The target is an ATP-dependent protease La domain protein from Bdellovibrionales.

Target sequence: MEVFLFPLVNVTLFPRTTKPLNIFEPRYLSMIKEAVETQTPIAVGFIEDPSKVTPVRPGETVPFVREVAGYGYAQIIEERLNGTLLVFIQGQGKLRLGKVLDRGTPYMVCEGQIIPEKTVLEPSLRLELNSLHKILTRWIQTHIPDPAQRDIFMRNLTHPEEIVGSFASYLVRDYDLQQMVLEYDDINEKVHFLHRLMESNELTT

Starting minibinder sequence: SREKEEAIRRILELTREMVRRFGGGRGSDEEAESLVSKVEKKLKERSVAEVQQYERVMESFLRNGDPPGIILLLMLIFQ

The predicted pose of the binder on its target:
């Protein structure tokens, strides 16, 4: 598939989550507007080290972003007086980034291959998933004061993917570890990894 | 303005629909109307343009079935 590449320092987009982004650079303002107009998916390319950002030619892969990227569709929420945008990107899945395509745009357009994931939880990990869910529930109760809004959030945390994506997005503060969670192709590996982080106190502070 | 009032009324109906479709099933009608009342109060503090954009966005989230987007939009409104 063809995607617009949004390279961002320390940003991971999970399937079944929505990421708010403030857009201020002219090329990415142009990218968002085109993506919304043409319903083109956006891939969020994770940049670990911004000092390694370099020009990329058509036919090359992008060496300074992680090969695995979350992708989804953007919606403009606000256009501010200074011309910046508040955008939500709804995560649809993840893909392996391929080569940059020659499209004559100020932003990169890439090939992407959708990565299939195993989403069936093994029975032996039910207790671990339940532990993640309980901690996420406590976070929701602390950060979302309205009961009806909490109820909506909780109703949409029934699938293991939803629990894992929201847990990683809101509770894992190490951005490299967030990206590592996305890069597992098996929900069981994601649950095990997050549970180990929880037990080692690597989620907070 | 009349345009702002119409947009607010539309958003409140969308908020009720959101609670019906995505709510916990055991949430009380009282909790749903409490949310609706809080949303109304906050929207009256916003500009016509903001409210009209929020109406369009909320319609899209309900149509596409995007509960995470709805939650984030409500968090934005309550700031």
């Amino acid at each position: 598939m063809e995607v617009f590449l949004f390279p961002l320092v320390n940003v991971t987009l999970f399937p079944r989550t929505t990421k708010p982004l403030n857009i201020f650079e002219p090329r990415y303002l142009s990218m968002i507007k085109e993506a919304v107009e043409t319903q083109t998916p956006i891939a969020v390319g994770f940049i670990e080290d911004p000092s390694k950002v370099t020009p990329v030619r058509p036919g090359e892969t992008v060496p300074f972003v992680r090969e695995v990227a979350g992708y989804g569709y953007a919606q403009i929420i606000e256009e501010r007086l200074n011309g910046t945008l508040l955008v939500f990107i709804q995560g649809q899945g993840k893909l392996r980034l391929g080569k940059v395509l020659d499209r004559g745009t100020p932003y990169m357009v890439c090939e992407g291959q959708i990565i299939p994931e195993k989403t069936v939880l093994e029975p032996s990990l039910r207790l671990e998933l339940n532990s993640l869910h309980k901690i996420l529930t406590r976070w929701i109760q602390t950060h979302i004061p309205d009961p009806a809004q909490r109820d909506i959030f909780m109703r949409n945390l029934t699938h293991p993917e939803e629990i894992v994506g929201s847990f990683a997005s809101y509770l894992v503060r190490d951005y490299d570890l967030q990206q590592m969670v996305l890069e597992y192709d098996d929900i069981n590996e994601k649950v095990h990894f997050l549970h180990r982080l929880m037990e080692s106190n690597e989620l907070t502070t | 303005s009349r345009e702002k009032e119409e947009a607010i009324r539309r958003i409140l109906e969308l908020t009720r629909e959101m609670v019906r479709r995505f709510g916990g099933g055991r949430g009380s009608d009282e909790e749903a109307e409490s949310l609706v009342s809080k949303v109304e109060k906050k929207l009256k503090e916003r500009s016509v343009a903001e409210v009209q954009q929020y109406e369009r966005v909320m319609e899209s989230f309900l149509r596409n079935g995007d509960p995470p987007g709805i939650i984030l939009l409500l968090m934005l409104i309550f700031q």

Every structure and effect on binding described here is predicted by computer rather than measured.

## Design 1: Gly27Val

The binder's Gly27 sits in a loop and only grazes the target's Asp151. What does Gly27Val do?

Result: Predicted affinity is about the same, so the starting design remains the baseline, the best design so far. Valine rests against the target's Ala148 and Asp151, but the binder's Ile71 loses a backbone hydrogen bond to target Gln149, which may offset the added contact.

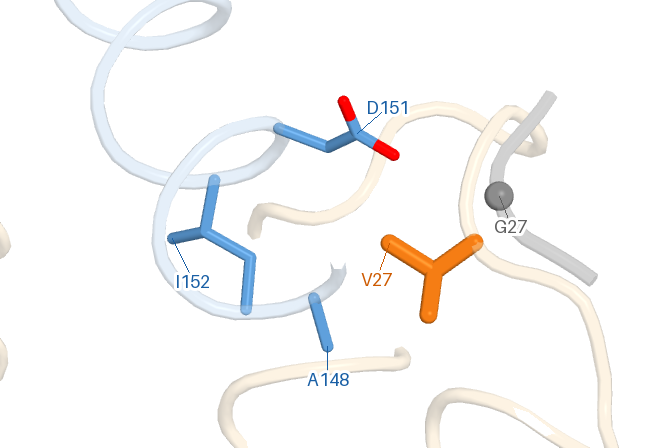
Gly27Val beside target Ala148, Asp151 and Ile152, with the old residue in gray, the new one in orange and the target's residues in blue. Throughout, dashed lines are the polar contacts of just the one model drawn; the text counts only contacts that most of the models share.

## Design 2: Gly27Arg

What if Gly27Arg instead puts a positive charge where glycine skims the target's Asp151?

Result: The design ranks level with the baseline and is set aside. Arginine forms a salt bridge with target Asp151 and a hydrogen bond to the backbone of Pro147. The cost of pinning down a long, flexible side chain may cancel their benefit.

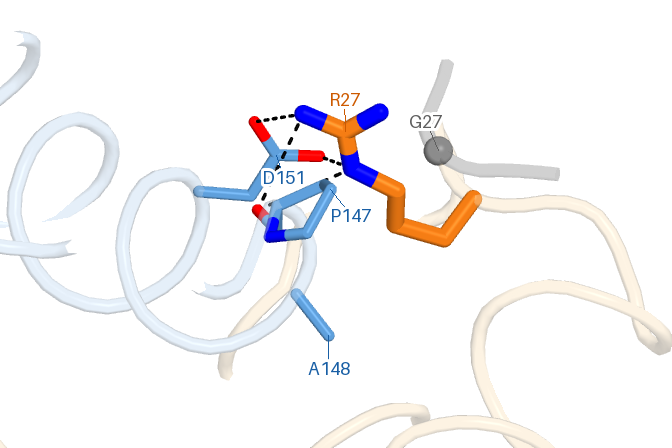
Gly27Arg with the target's Pro147, Ala148 and Asp151.

## Design 3: Gly69Ala

In binder helix 4, Gly69 lightly brushes the target's strand residues Thr18 and Phe88. How does Gly69Ala compare?

Result: Predicted affinity is higher, and Ala69 joins the baseline. Its methyl group settles against target Thr18. Alanine probably fills a small gap, and it also favors a helix more than glycine does.

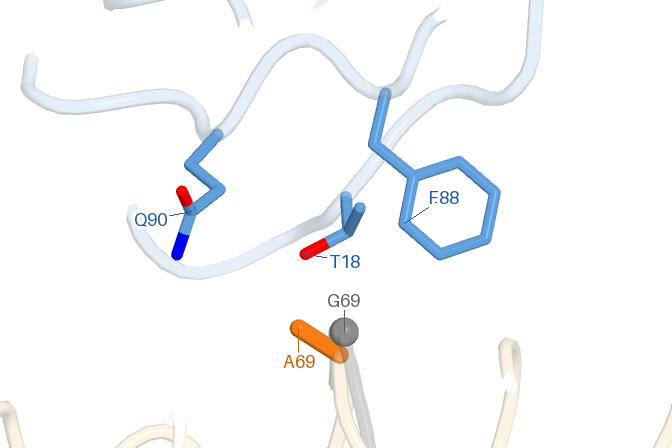
Gly69Ala near the target's Thr18, Phe88 and Gln90.

## Design 4: Phe22Tyr, Tyr54Leu and Ala69Leu

Phe22 in binder helix 1 touches target Ile152, Tyr54 in helix 3 hydrogen-bonds to target Glu78, and Ala69 meets target Thr18. What happens when Phe22Tyr, Tyr54Leu and Ala69Leu come together?

Result: The design ranks far lower, and the baseline stands. The binder cannot be placed reliably on the target, so its new contacts are unknown. Leucine cannot make Tyr54's hydrogen bond and may be too bulky at position 69, but no single replacement can be blamed.

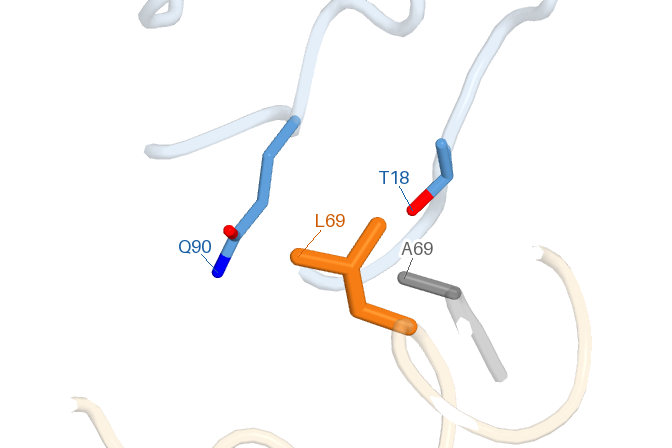
Ala69Leu with the target's Thr18 and Gln90.

## Design 5: Phe22Val

The binder's Phe22 lays its ring against Ile152 on a target helix. How does the smaller, branched side chain of Phe22Val fare?

Result: This design is predicted to bind far more weakly and is dropped. No dependable arrangement of the complex emerges. The large ring may be needed to cover target Ile152, to support the binder's own fold, or both.

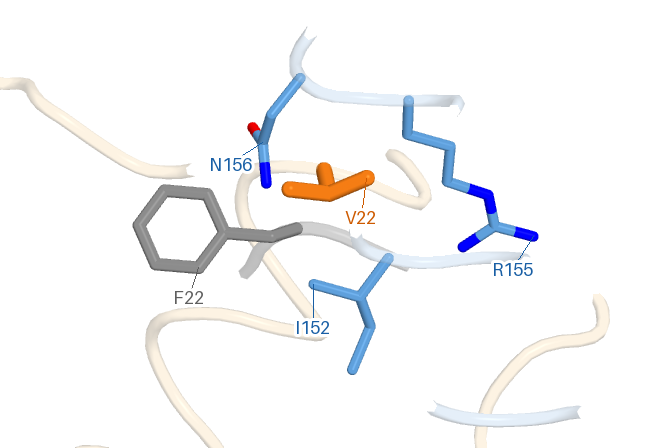
Phe22Val alongside target Ile152, Arg155 and Asn156.

## Design 6: Pro68Lys

In the baseline, Pro68 lies near the start of binder helix 4 with no consistent target contact. What comes of Pro68Lys?

Result: The design outperforms the baseline in silico by a wide margin and takes its place. Lysine lies along target Phe153, hydrogen-bonds to the backbone of Asn156 and forms a salt bridge with Glu162. It seems to suit this site because its hydrocarbon stem and charged tip both find partners. The binder's Val19 and Phe22 also gain contacts, with target Ile152 and Asn156 respectively.

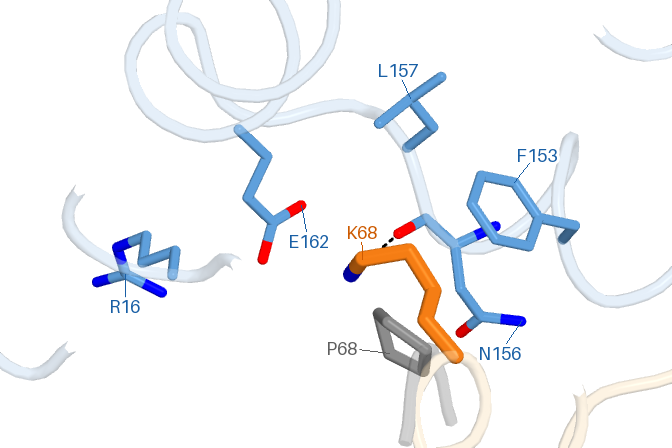
Pro68Lys among target residues including Phe153, Asn156 and Glu162.

## Design 7: Gly24Asp, Phe61Tyr and Lys68Ala

The binder's loop residue Gly24 makes a backbone hydrogen bond to target Asp151. Phe61 in helix 3 covers target Gln75, Phe88 and Gln90, while Lys68 holds the contacts just described. What is the combined effect of Gly24Asp, Phe61Tyr and Lys68Ala?

Result: Predicted affinity is far lower, with no trustworthy model of the complex, and none of the three is kept. Alanine cannot reproduce lysine's salt bridge, which is a plausible cause, though the other replacements may contribute.

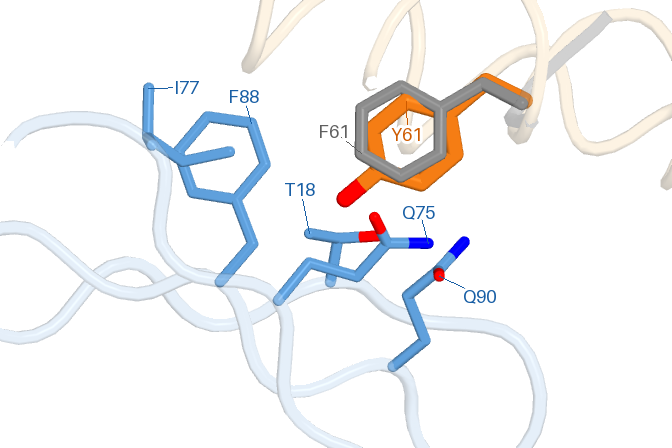
Phe61Tyr, with the variant laid onto the earlier design's pose, near target Gln75, Ile77, Phe88 and Gln90.

## Design 8: Val19Arg, Lys38His and Leu76Met

On the binder, Val19 in helix 1 touches target Ile152, Lys38 in helix 2 forms a salt bridge with target Asp146, and Leu76 in helix 4 meets target Phe88. Where do Val19Arg, Lys38His and Leu76Met leave the design?

Result: It is far inferior by the score, so the baseline is unchanged. Arg19 still reaches target Ile152, and Met76 spreads over target Pro20, Leu86 and Phe88, but His38 loses the salt bridge. That loss, or a charge beside the nonpolar Ile152, could explain the drop, although the effects cannot be separated.

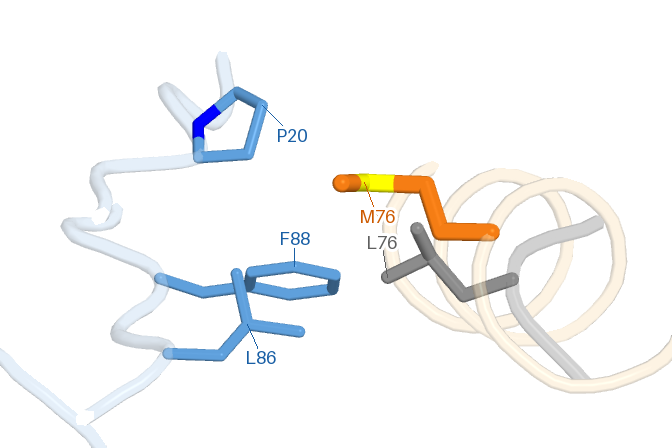
Leu76Met with the target's Pro20, Leu86 and Phe88.

## Design 9: Leu76Val

The binder's Leu76 leans on target Phe88. What does shortening it with Leu76Val do?

Result: The design is predicted to bind more tightly, and Val76 is carried forward. Valine contacts both Leu86 and Phe88 on the target, although the binder's Leu72 loses touch with target Pro20. A compact side chain may fit this hydrophobic strand surface more neatly.

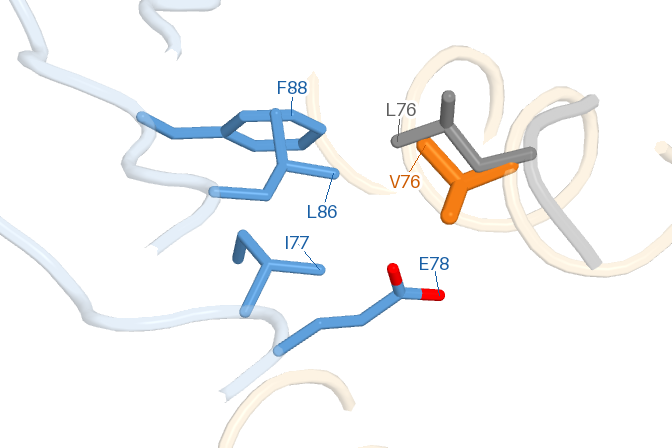
Leu76Val beside target Ile77, Glu78, Leu86 and Phe88.

## Design 10: Ile71Ser

Ile71 in binder helix 4 nestles among the target's Ile144, Gln149, Ile152 and Phe153. How does the small, polar replacement Ile71Ser perform?

Result: It underperforms badly in silico, and isoleucine stays. Ser71 makes a backbone hydrogen bond to target Gln149 but gives up isoleucine's packing. This largely hydrophobic patch appears to need a substantial nonpolar side chain.

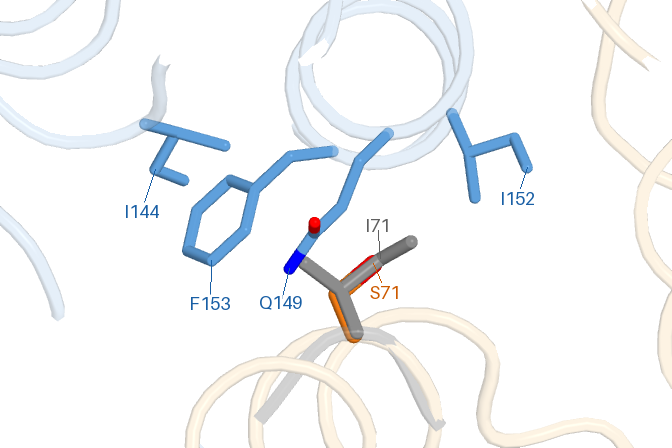
Ile71Ser amid the target's Ile144, Gln149, Ile152 and Phe153.

## Design 11: Gly27Val, Asn64Gln and Phe78Leu

In the current binder, neither the loop's Gly27 nor Asn64 in helix 3 has a lasting target contact, and Phe78 in helix 4 just reaches target Gln149. What follows from Gly27Val, Asn64Gln and Phe78Leu together?

Result: The design ranks higher, and all three enter the baseline. Val27 sits against target Ala148 and Ile152, Gln64 hydrogen-bonds to target Gln90, and Leu78 stays at the margin. Glutamine's longer reach may help, but the credit cannot be assigned. Gly27Val alone made little difference on an earlier baseline.

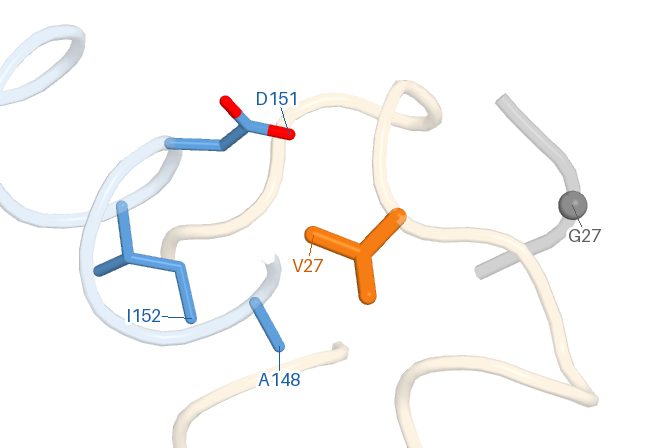
Gly27Val, with the old binder laid onto the new pose, near target Ala148, Asp151 and Ile152.

## Design 12: Arg26Tyr

The binder's loop residue Arg26 lies close to another positive charge, the target's Arg155. Does Arg26Tyr change the ranking?

Result: The ranking hardly moves, and Arg26 is retained. Tyrosine removes the like-charge pairing and rests against target Arg155. Water may already screen the repulsion, leaving little to gain.

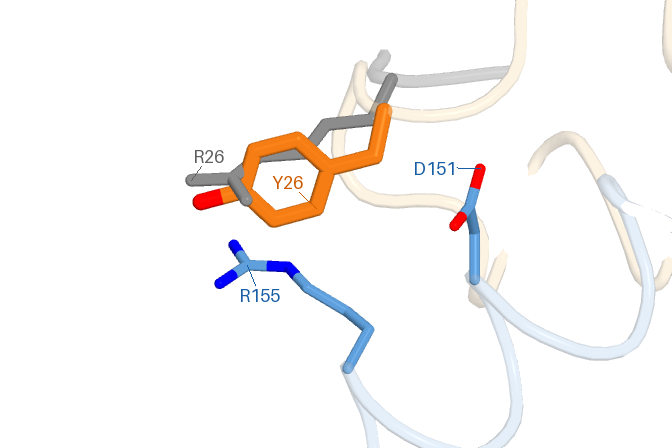
Arg26Tyr with the target's Asp151 and Arg155.

## Design 13: Val27Met, Gln53Trp and Phe61Ser

The binder's Val27 touches target Ala148 and Ile152. In helix 3, Gln53 hydrogen-bonds to the backbone of target Ile76, and Phe61 spans target Gln75, Ile77, Phe88 and Gln90. How do Val27Met, Gln53Trp and Phe61Ser fare as a set?

Result: Binding is predicted to be far weaker, and the set is discarded. The model finds no convincing placement for the binder. Losing Phe61's broad aromatic surface is a reasonable suspect, as is losing Gln53's hydrogen bond, but neither is tested alone.

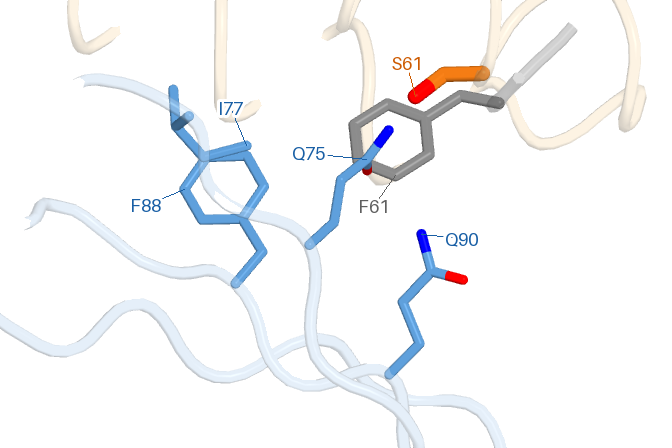
Phe61Ser beside the target's Gln75, Ile77, Phe88 and Gln90.

## Design 14: Leu35Val

Leu35 in binder helix 2 lies against the target's Asp146, Ala148 and Gln149. What happens when Leu35Val trims it?

Result: The two designs are comparable by the score, so leucine remains. Valine only skims those target residues, while binder Gly23 gains a backbone hydrogen bond to target Arg155 and binder Lys68 reaches target Leu157. Either such shifts compensate, or leucine's packing contributes little.

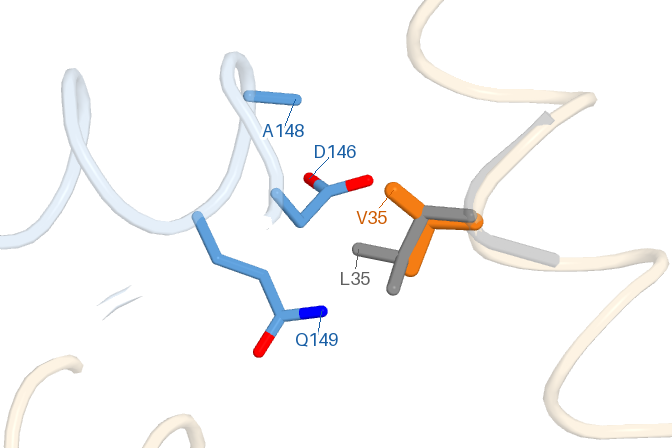
Leu35Val near target Asp146, Ala148 and Gln149.

## Design 15: Val27Tyr, Leu73Met and Met75Gln

The binder's Val27 rests on target Ala148 and Ile152. In helix 4, Leu73 grazes target Ile77 and Phe88, and Met75 brushes target His143, Ile144 and Gln149. What do Val27Tyr, Leu73Met and Met75Gln do together?

Result: Predicted affinity is lower, and the baseline holds. Tyr27 leaves target Ile152 and hydrogen-bonds to Asp151, Met73 presses on target Ile77 and Phe88, and Gln75 hydrogen-bonds to target Gln149. These added contacts do not explain the decline, though the new polar groups may pay a price for shedding water.

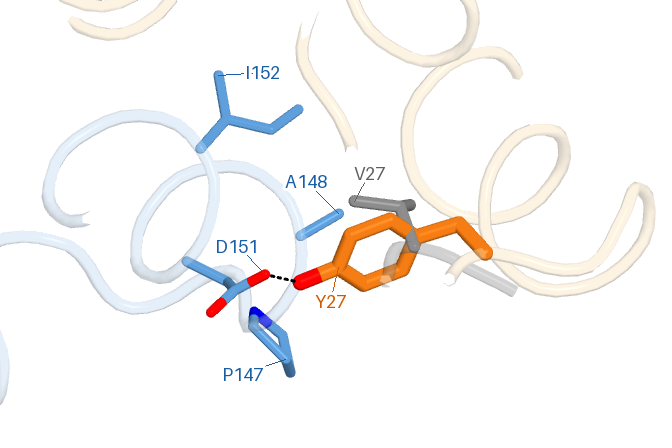
Val27Tyr with the target's Pro147, Ala148, Asp151 and Ile152.

## Design 16: Asp66Glu

Asp66, in the loop before binder helix 4, hydrogen-bonds to the target's Gln90. What is the effect of Asp66Glu, which keeps the charge and adds length?

Result: Predicted affinity is essentially unchanged, and aspartate is kept. Glutamate loses the hydrogen bond and makes only glancing contact with target Gln90. The bond may be dispensable, perhaps because the binder's Gln64 also engages that residue.

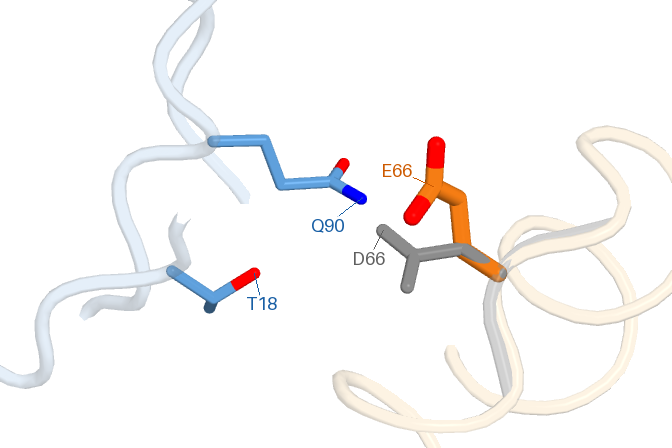
Asp66Glu beside target Thr18 and Gln90.

## What this target wants from a binder

Design 11 is the best of the series and ranks far higher than the start. It carries Gly27Val, Asn64Gln, Pro68Lys, Gly69Ala, Leu76Val and Phe78Leu.

Final sequence: SREKEEAIRRILELTREMVRRFGGGRVSDEEAESLVSKVEKKLKERSVAEVQQYERVMESFLRQGDPKAIILLLMVILQ

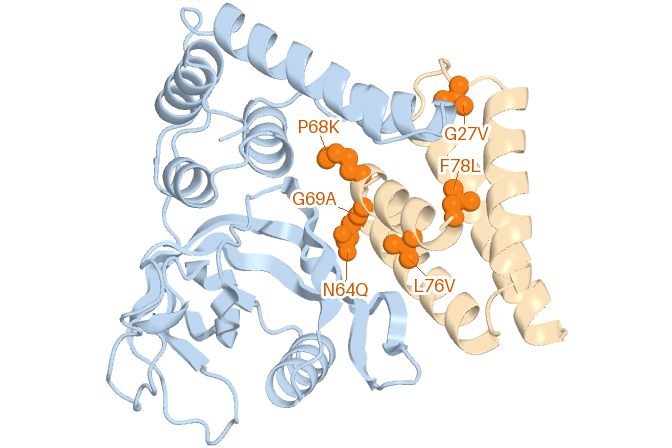
The whole final complex, with the target in pale blue, the binder in pale orange and side chains that differ from the start as orange spheres.

On the target's helical patch, the predictions favor hydrophobic cover for Ile152 and Phe153, flanked by complementary charges. The clearest evidence is for the binder's Ile71, which supplies nonpolar bulk, and Lys68, which combines packing with a salt bridge to target Glu162. Phenylalanine is strongly preferred to valine at binder position 22. Val19 and the salt bridge from Lys38 to target Asp146 also look worth preserving, though they are only changed in combination.

On the target's strands, around Thr18, Leu86 and Phe88, the predictions favor compact nonpolar side chains: alanine at binder position 69 and valine at 76. Designs with several replacements suggest, less firmly, keeping the binder's aromatic Phe61 and its hydrogen bonds from Gln53, Tyr54 and Gln64.

The predictions argue against making binder position 71 small and polar, shrinking Phe22 or giving up Lys68. Binder positions 26, 27, 35 and 66 tolerate the single replacements tried, and even a new salt bridge from position 27 leaves predicted affinity about where it was.